Desulfoferrodoxin is a bacterial non-heme iron protein that removes superoxide by reducing it. The site considered here is a patch of beta strands and adjoining loops, rich in charged and polar side chains.

The target sequence is: MADVKFWRCNHCGNLFYTIVDGGVTPQCCGEPMELLVADSVDAATEKHVPSIAWDGNHIEVNVGSVDHPMTPEHLIEWVALVADNGDVTIKHLTPEDAPHVRFCGKNLEHGTVYAYCNLHGLWKAEVSK

The starting binder, an antibody Fv, is: VH: QVQLQESGPGLVKPSETLSLTCTVSGFLIEDDLWHWVRQAPGKGLEWLGVINHNAHTTYNTPFTSRLTISVDTSKNQFSLKLSSVTAADTAVYYCARLHDDTLDHWGQGTLVTVSS VL: EIVLTQSPDFQSVTPKEKVTITCRASQSVGDDLHWYQQKPDQSPKLLIKHATELESGIPSRFSGSGSGTDFTLTINSLEAEDAATYYCQQSDEYPFTFGQGTKLEIK

Predicted starting complex, target first:
Amino acid sequence: MADVKFWRCNHCGNLFYTIVDGGVTPQCCGEPMELLVADSVDAATEKHVPSIAWDGNHIEVNVGSVDHPMTPEHLIEWVALVADNGDVTIKHLTPEDAPHVRFCGKNLEHGTVYAYCNLHGLWKAEVSK
Amino acid sequence: QVQLQESGPGLVKPSETLSLTCTVSGFLIEDDLWHWVRQAPGKGLEWLGVINHNAHTTYNTPFTSRLTISVDTSKNQFSLKLSSVTAADTAVYYCARLHDDTLDHWGQGTLVTVSS
Amino acid sequence: EIVLTQSPDFQSVTPKEKVTITCRASQSVGDDLHWYQQKPDQSPKLLIKHATELESGIPSRFSGSGSGTDFTLTINSLEAEDAATYYCQQSDEYPFTFGQGTKLEIK
């Protein structure tokens, strides 16, 4: 039930998420920040939409069902698990990493996994126990 | 009864590729995650990597340039290749099943010696 | 990467004594900490899962405790067959890591 928004400054690259959404567009570098809308870029869905599997109480995430590139110029920079209760866990990736992460899902009923591509923006998939 | 069995050459020359296969019986590859772990003589356990039935892999950082793990679901097998080996790669190599967050079944292990 | 540090590295013990082995994680792993026993020339064997849960078929003299960063494996009345090396291992995040091992020998 958490409504987490990701905001990006297209000038300096700052990227924030809301802890409490007051309803005002945040400003950065003298400009309104961009609200990132998941799945809004026309790019390969099979490389960007998170692919999710459970192992016991852990969540295995691959980005995507076909591996996304991981180069300094083109990569998945981070993957976030946003639980319905508002808890946010973020795993950062570098070009030296595969586009794969593991989250603890012990107390998770429902949530959303977000993946962020530095060229192709925000992507998401739902996760349920 | 053995449920996982490593096979492959026990001697590999330096700079060549180490190649092992784990044959799984009693379990289906599709059901779990499959790991390689090694142990140098007299040393501790070192995790190498994991693969699922869709061939998604994660490797331990020092091995990302040299290690390839692969899966053949039709044969119920998964495999390891480690390129450009040196004497430091001499170890007992284990395959193992991750089920419910634990490595609950291990192969017997196979010693691979890297020597000229 | 999560470093697991065991203590002691080595212990020589007499039968029927209580043995305590500790494992400290460099960051919290919750209860995603498992214990393995490895006898000479054998594969590792799962003893304790999720810090405290005894694996099926393991004698009740083994127990585990702890959460977060500090974990303990206890053998409440050591038997000669318990001479082995013991490893903790975390599954909270990749890469999976093992402690350096604790070798128990019988006096």

Binder residues carry the prefix H: for the heavy chain or L: for the light chain, and target residues carry none. Numbering runs sequentially along each chain and follows no antibody scheme. All structures and binding outcomes described here come from computation, and none has been measured.

The first design combines H to Y at position H:56 with T to N at position H:57, both in CDR-H2. Its predicted interaction with the target suffers. Neither it nor the starting design can be placed reliably on the target, so contacts offer no explanation. The start remains the current lead.

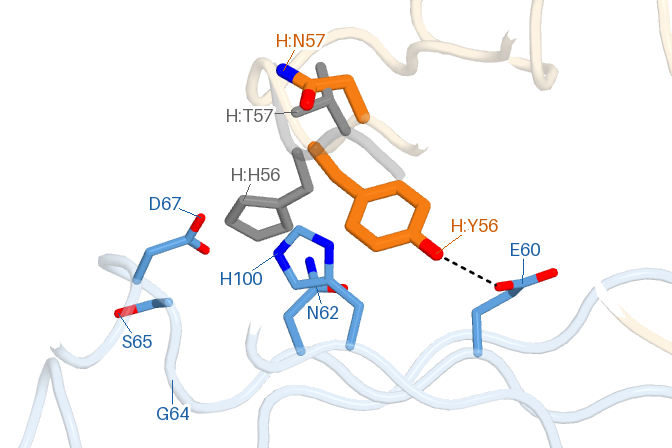
H to Y at H:56 and T to N at H:57, with old side chains gray, new ones orange, and target residues including N62, S65 and H100 blue. These views use one predicted model apiece and draw its polar contacts as dashes; only those that persist from model to model count as bonds in the text.

With D to N at position H:100, in CDR-H3, the binder is expected to bind more strongly than the current lead. A credible pose emerges, in which the backbone of H:N100 hydrogen-bonds to target D55. Removing a negative charge near that aspartate may help in this sequence context, although the bond itself needs no particular side chain. The edit is kept.

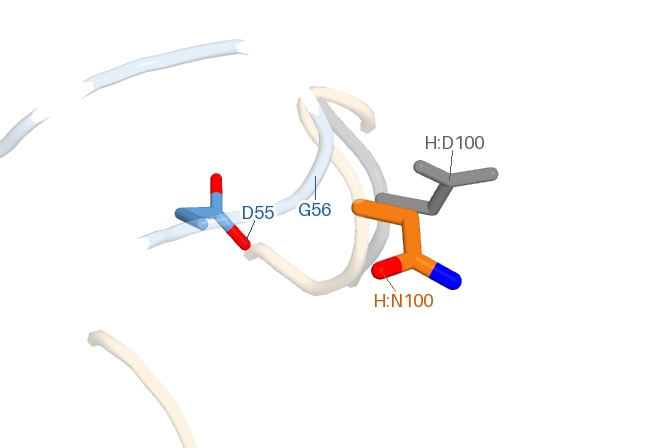
D to N at H:100, beside target D55 and G56.

Together, T to S at position H:57 and S to Y at position L:91, in CDR-L3, are predicted to tighten binding. Both positions retain their backbone hydrogen bonds, to target H100 and R102 respectively, while L:Y91 adds packing and a backbone hydrogen bond with H58. CDR-H3 also gains contacts with D55, G56 and N57. The larger ring plausibly improves the fit, but neither edit can be credited alone. Both are carried forward.

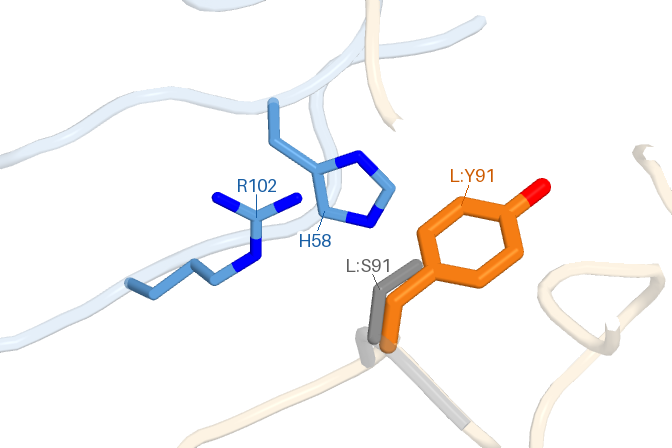
S to Y at L:91, with target H58 and R102.

After D to N at position L:31, in CDR-L1, the modelled interaction is essentially unaffected. A salt bridge to target K106 dwindles to a glancing contact, suggesting that this ion pair contributes little. The current lead keeps its aspartate.

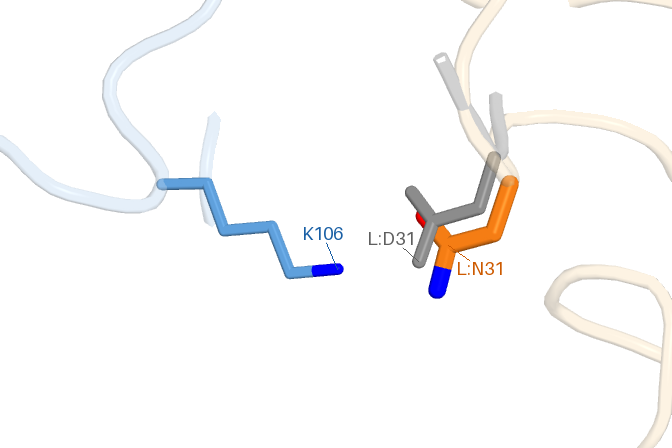
D to N at L:31, near target K106.

The design with D to Y at position H:101, in CDR-H3, is expected to bind far more weakly than the current lead. The aspartate forms a salt bridge with target R102, hydrogen-bonds to H58 and the N57 backbone, and rests against G56 and H58. With tyrosine, no dependable pose remains. A bulky neutral ring probably cannot serve this compact polar network, and the edit is dropped.

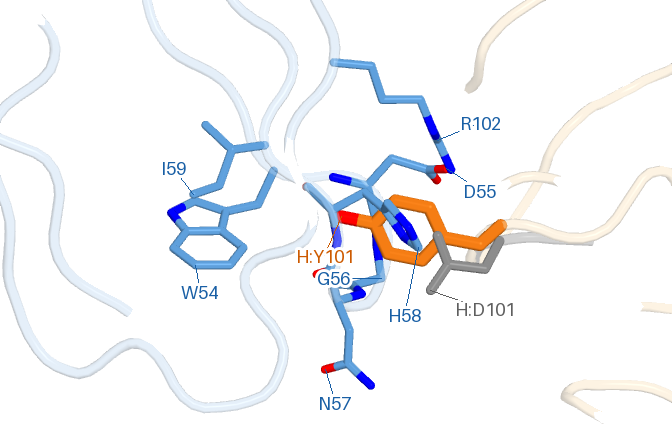
D to Y at H:101, laid onto the earlier design's pose among target D55, G56, N57, H58 and R102.

Changing Y to H at position L:91 is predicted to leave binding about as tight. The backbone hydrogen bond to target R102 survives, while both this residue and H:D101 stop packing against H58. That packing therefore seems dispensable, at least with histidine here. Tyrosine stays.

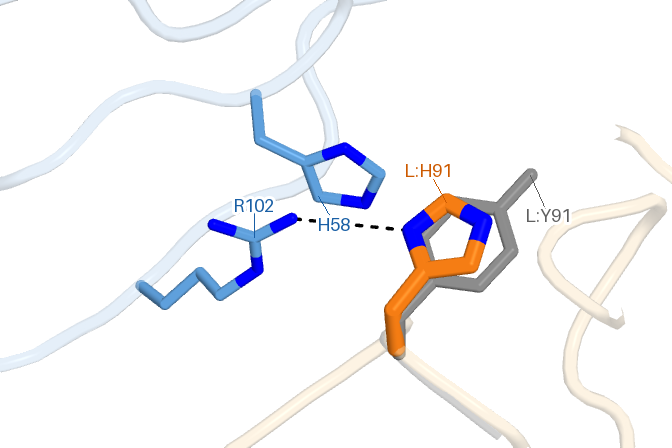
Y to H at L:91, with target H58 and R102.

With T to A at position H:58, in CDR-H2, the computed interaction benefits greatly. Threonine only grazes target A98 and H100, whereas alanine settles against H100. Framework residue H:T64 gains a hydrogen bond to the E96 backbone, although H:H56 loses one to N62. Trimming a branched side chain may let the surfaces sit closer. This design becomes the current lead.

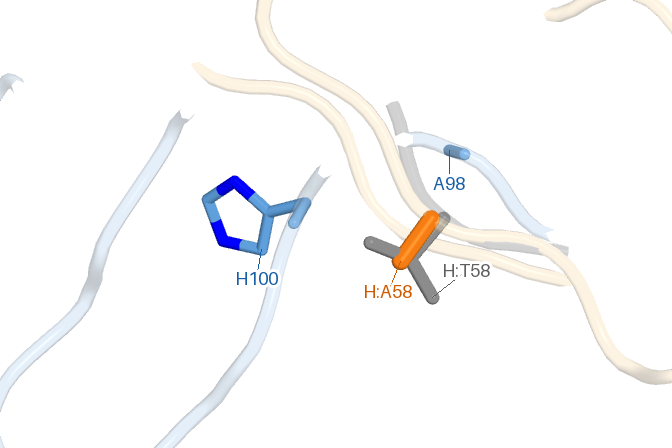
T to A at H:58, beside target A98 and H100.

The design with Y to V at position L:94, in CDR-L3, is expected to show much weaker binding. Tyrosine hydrogen-bonds to target E60 and lies against E60, H100 and R102. Valine has neither its reach nor its hydroxyl, which may be why the binder can no longer be placed with confidence. The edit is discarded.

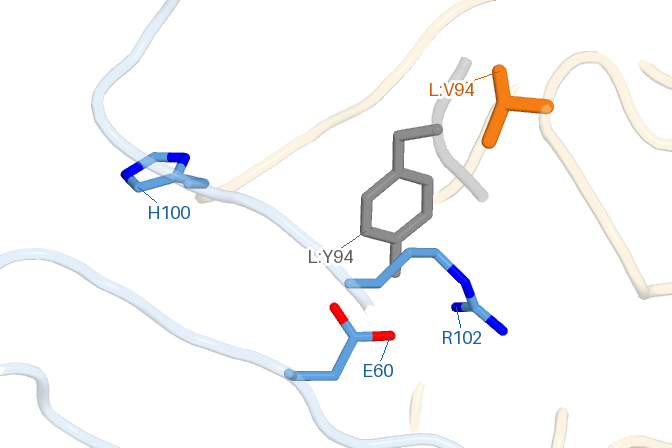
Y to V at L:94, with target E60, H100 and R102.

Pairing S to N at position H:57 with D to H at position L:32, in CDR-L1, is predicted to loosen binding sharply. L:H32 packs against target H58 and C104 but lacks the aspartate's hydrogen bond to H58. H:N57, like serine, only brushes the target, yet its neighbour H:A58 loses its packing on H100, and the bond from H:T64 to E96 disappears. Either edit could be responsible, and neither is kept.

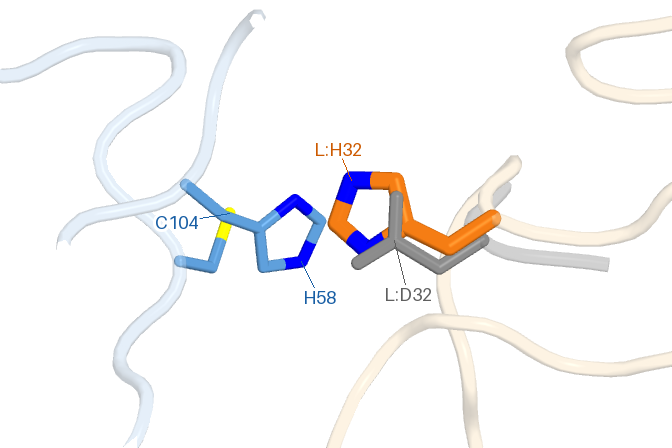
D to H at L:32, near target H58 and C104.

Following D to Q at position L:92, in CDR-L3, the predicted interaction is about the same. Both side chains merely skim target H58 and R102, and only a faint contact with C104 goes. Little appears to depend on this charge, and the current lead stands.

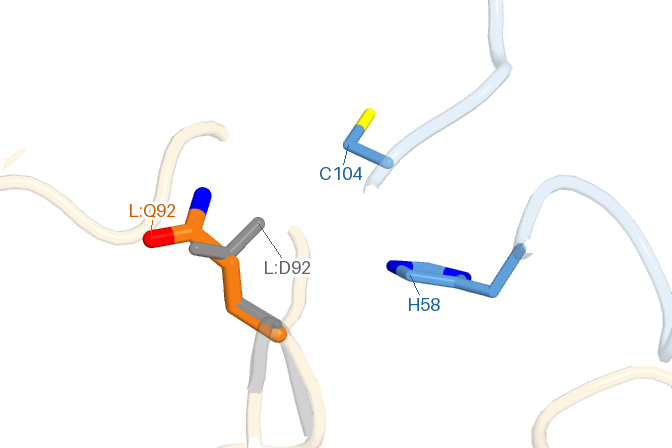
D to Q at L:92, near target H58 and C104.

A design carrying H to S at position H:56 and Y to S at position L:91 is expected to bind far more weakly. H:S56 still touches target N62 and adds a hydrogen bond there, but gives up histidine's packing and hydrogen bond with S65. L:S91 no longer lies against H58, and H:D101 loses contacts with G56 and N57. Shrinking both rings may leave the interface underfilled, though their shares cannot be separated. Both edits are dropped.

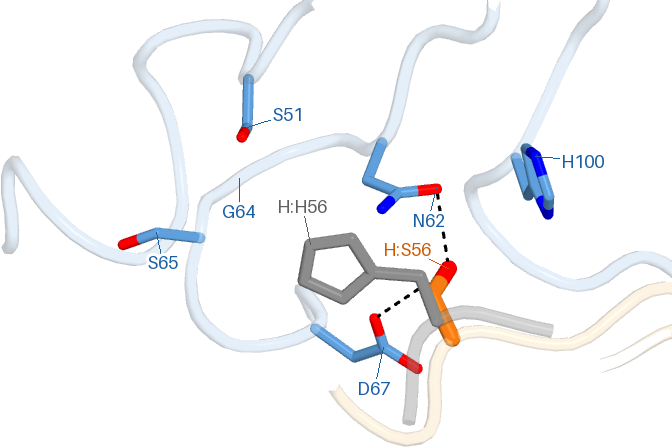
H to S at H:56, with target residues including N62, G64 and S65.

Combining D to Q at position L:32 with Y to Q at position L:91 leaves the modelled binding much looser. L:Q32 keeps its packing on target H58 but loses the hydrogen bond, while L:Q91 trades packing on H58 for a side-chain hydrogen bond to R102. Elsewhere, L:D92 gains a bond to H58, H:D101 stops packing there, and H:T64 loses its bond to E96. The new polar contacts apparently fail to compensate, and the pair is set aside.

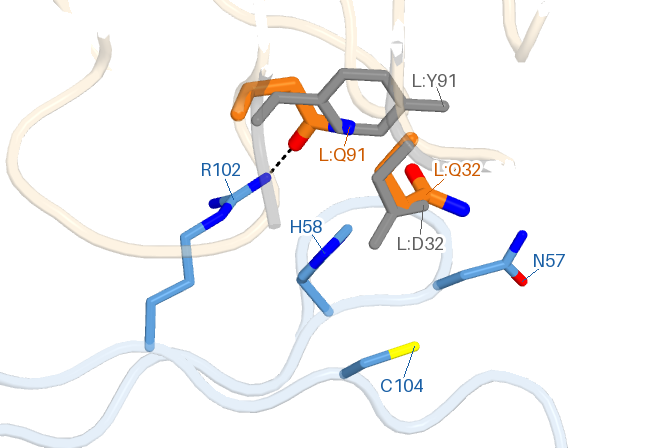
Y to Q at L:91 and D to Q at L:32, among target N57, H58, R102 and C104.

When N to D at position H:100 restores the starting residue, the computed interaction is largely unaffected. Either residue makes the backbone hydrogen bond to target D55. The earlier advantage of asparagine thus seems to depend on the surrounding sequence, for reasons the contacts do not reveal. The current lead retains H:N100.

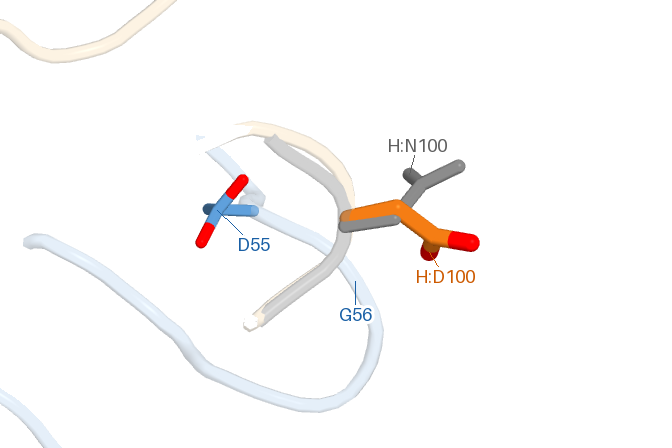
N to D at H:100, beside target D55 and G56.

With L to I at position H:98, in CDR-H3, binding is expected to be far weaker than in the current lead. Leucine rests against target D55, which isoleucine hardly reaches. The two have the same size and similar hydrophobicity, so the position of the branch probably matters. Leucine stays.

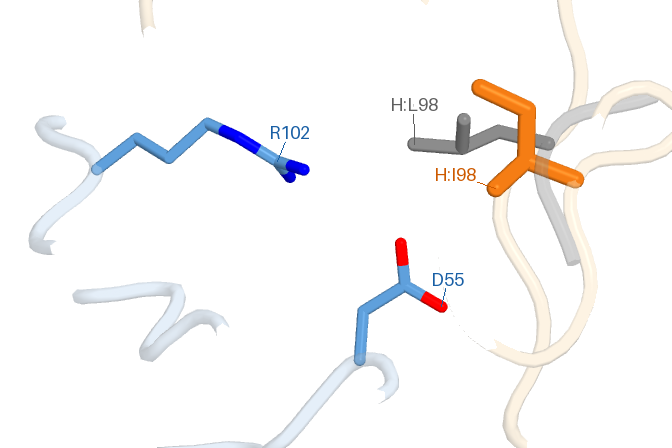
L to I at H:98, with target D55 and R102.

Together, L to F at position H:33, in CDR-H1, and D to E at position H:101 are predicted to leave binding much less tight. Phenylalanine contacts target D55 and E60, as leucine does. Glutamate still engages D55 through H58 but loses the salt bridge to R102, and the bond from H:T64 to E96 also goes. The longer acid may misplace its charge, though the larger ring could contribute too. Neither edit is kept.

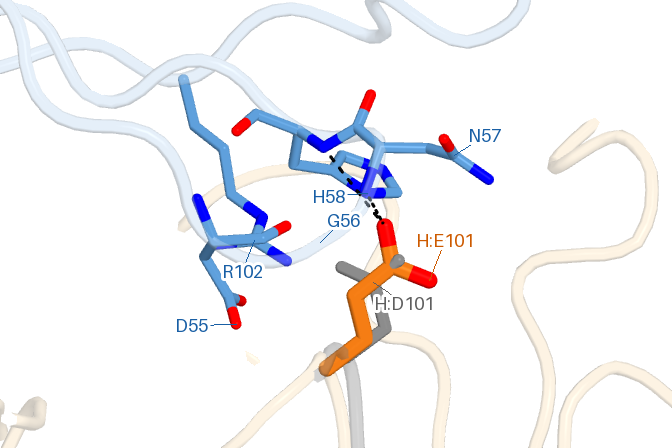
D to E at H:101, among target D55, G56, N57, H58 and R102.

With L to K at position H:98, the predicted interaction suffers badly. Lysine replaces leucine's packing on target D55 with a salt bridge, but also brings positive charge close to R102. H:D101 shifts its packing from G56 to D55, and H:T64 loses its bond to E96. As with isoleucine, losing leucine's fit is a likely cause, perhaps compounded here by repulsion. The edit is dropped.

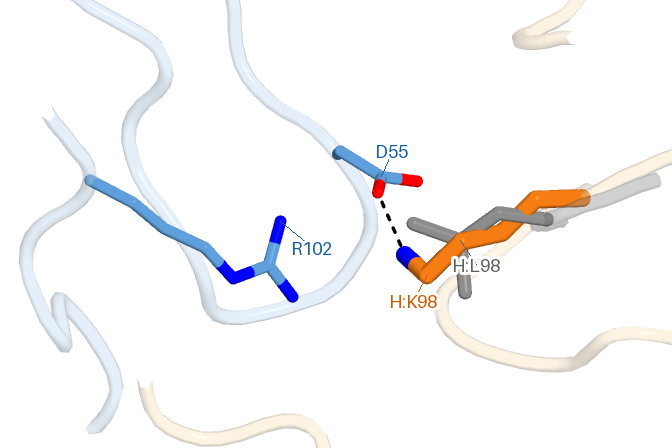
L to K at H:98, with target D55 and R102.

The best design overall carries T to S at H:57, T to A at H:58, D to N at H:100 and S to Y at L:91. It has a confidently modelled interface and is predicted to bind far better than the start.

Its sequence is: VH: QVQLQESGPGLVKPSETLSLTCTVSGFLIEDDLWHWVRQAPGKGLEWLGVINHNAHSAYNTPFTSRLTISVDTSKNQFSLKLSSVTAADTAVYYCARLHNDTLDHWGQGTLVTVSS VL: EIVLTQSPDFQSVTPKEKVTITCRASQSVGDDLHWYQQKPDQSPKLLIKHATELESGIPSRFSGSGSGTDFTLTINSLEAEDAATYYCQQYDEYPFTFGQGTKLEIK

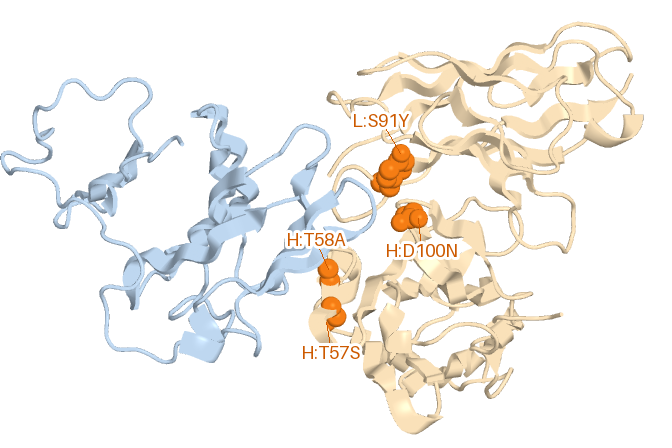
The whole final complex, with the target pale blue, the binder pale orange, and side chains that differ from the start as orange spheres.

Against this target, the predictions favor a close fit around D55, H58, E60, H100 and R102. Single edits give the clearest evidence, supporting aspartate at H:101 to link R102 with N57 and H58, leucine at H:98 against D55, tyrosine at L:94 across E60, H100 and R102, and a small alanine at H:58 against H100. Paired edits suggest, less firmly, keeping histidine at H:56, aspartate at L:32 and a ring at L:91, where tyrosine and histidine perform alike. In the later designs, L:31, L:92 and H:100 each accept an acid or an amide.

The predictions disfavor a bulky ring at H:101, a short aliphatic residue at L:94, and altered branching or positive charge at H:98. Even on this highly charged surface, a side chain's shape and neighbours appear to matter more than the chance to add a salt bridge.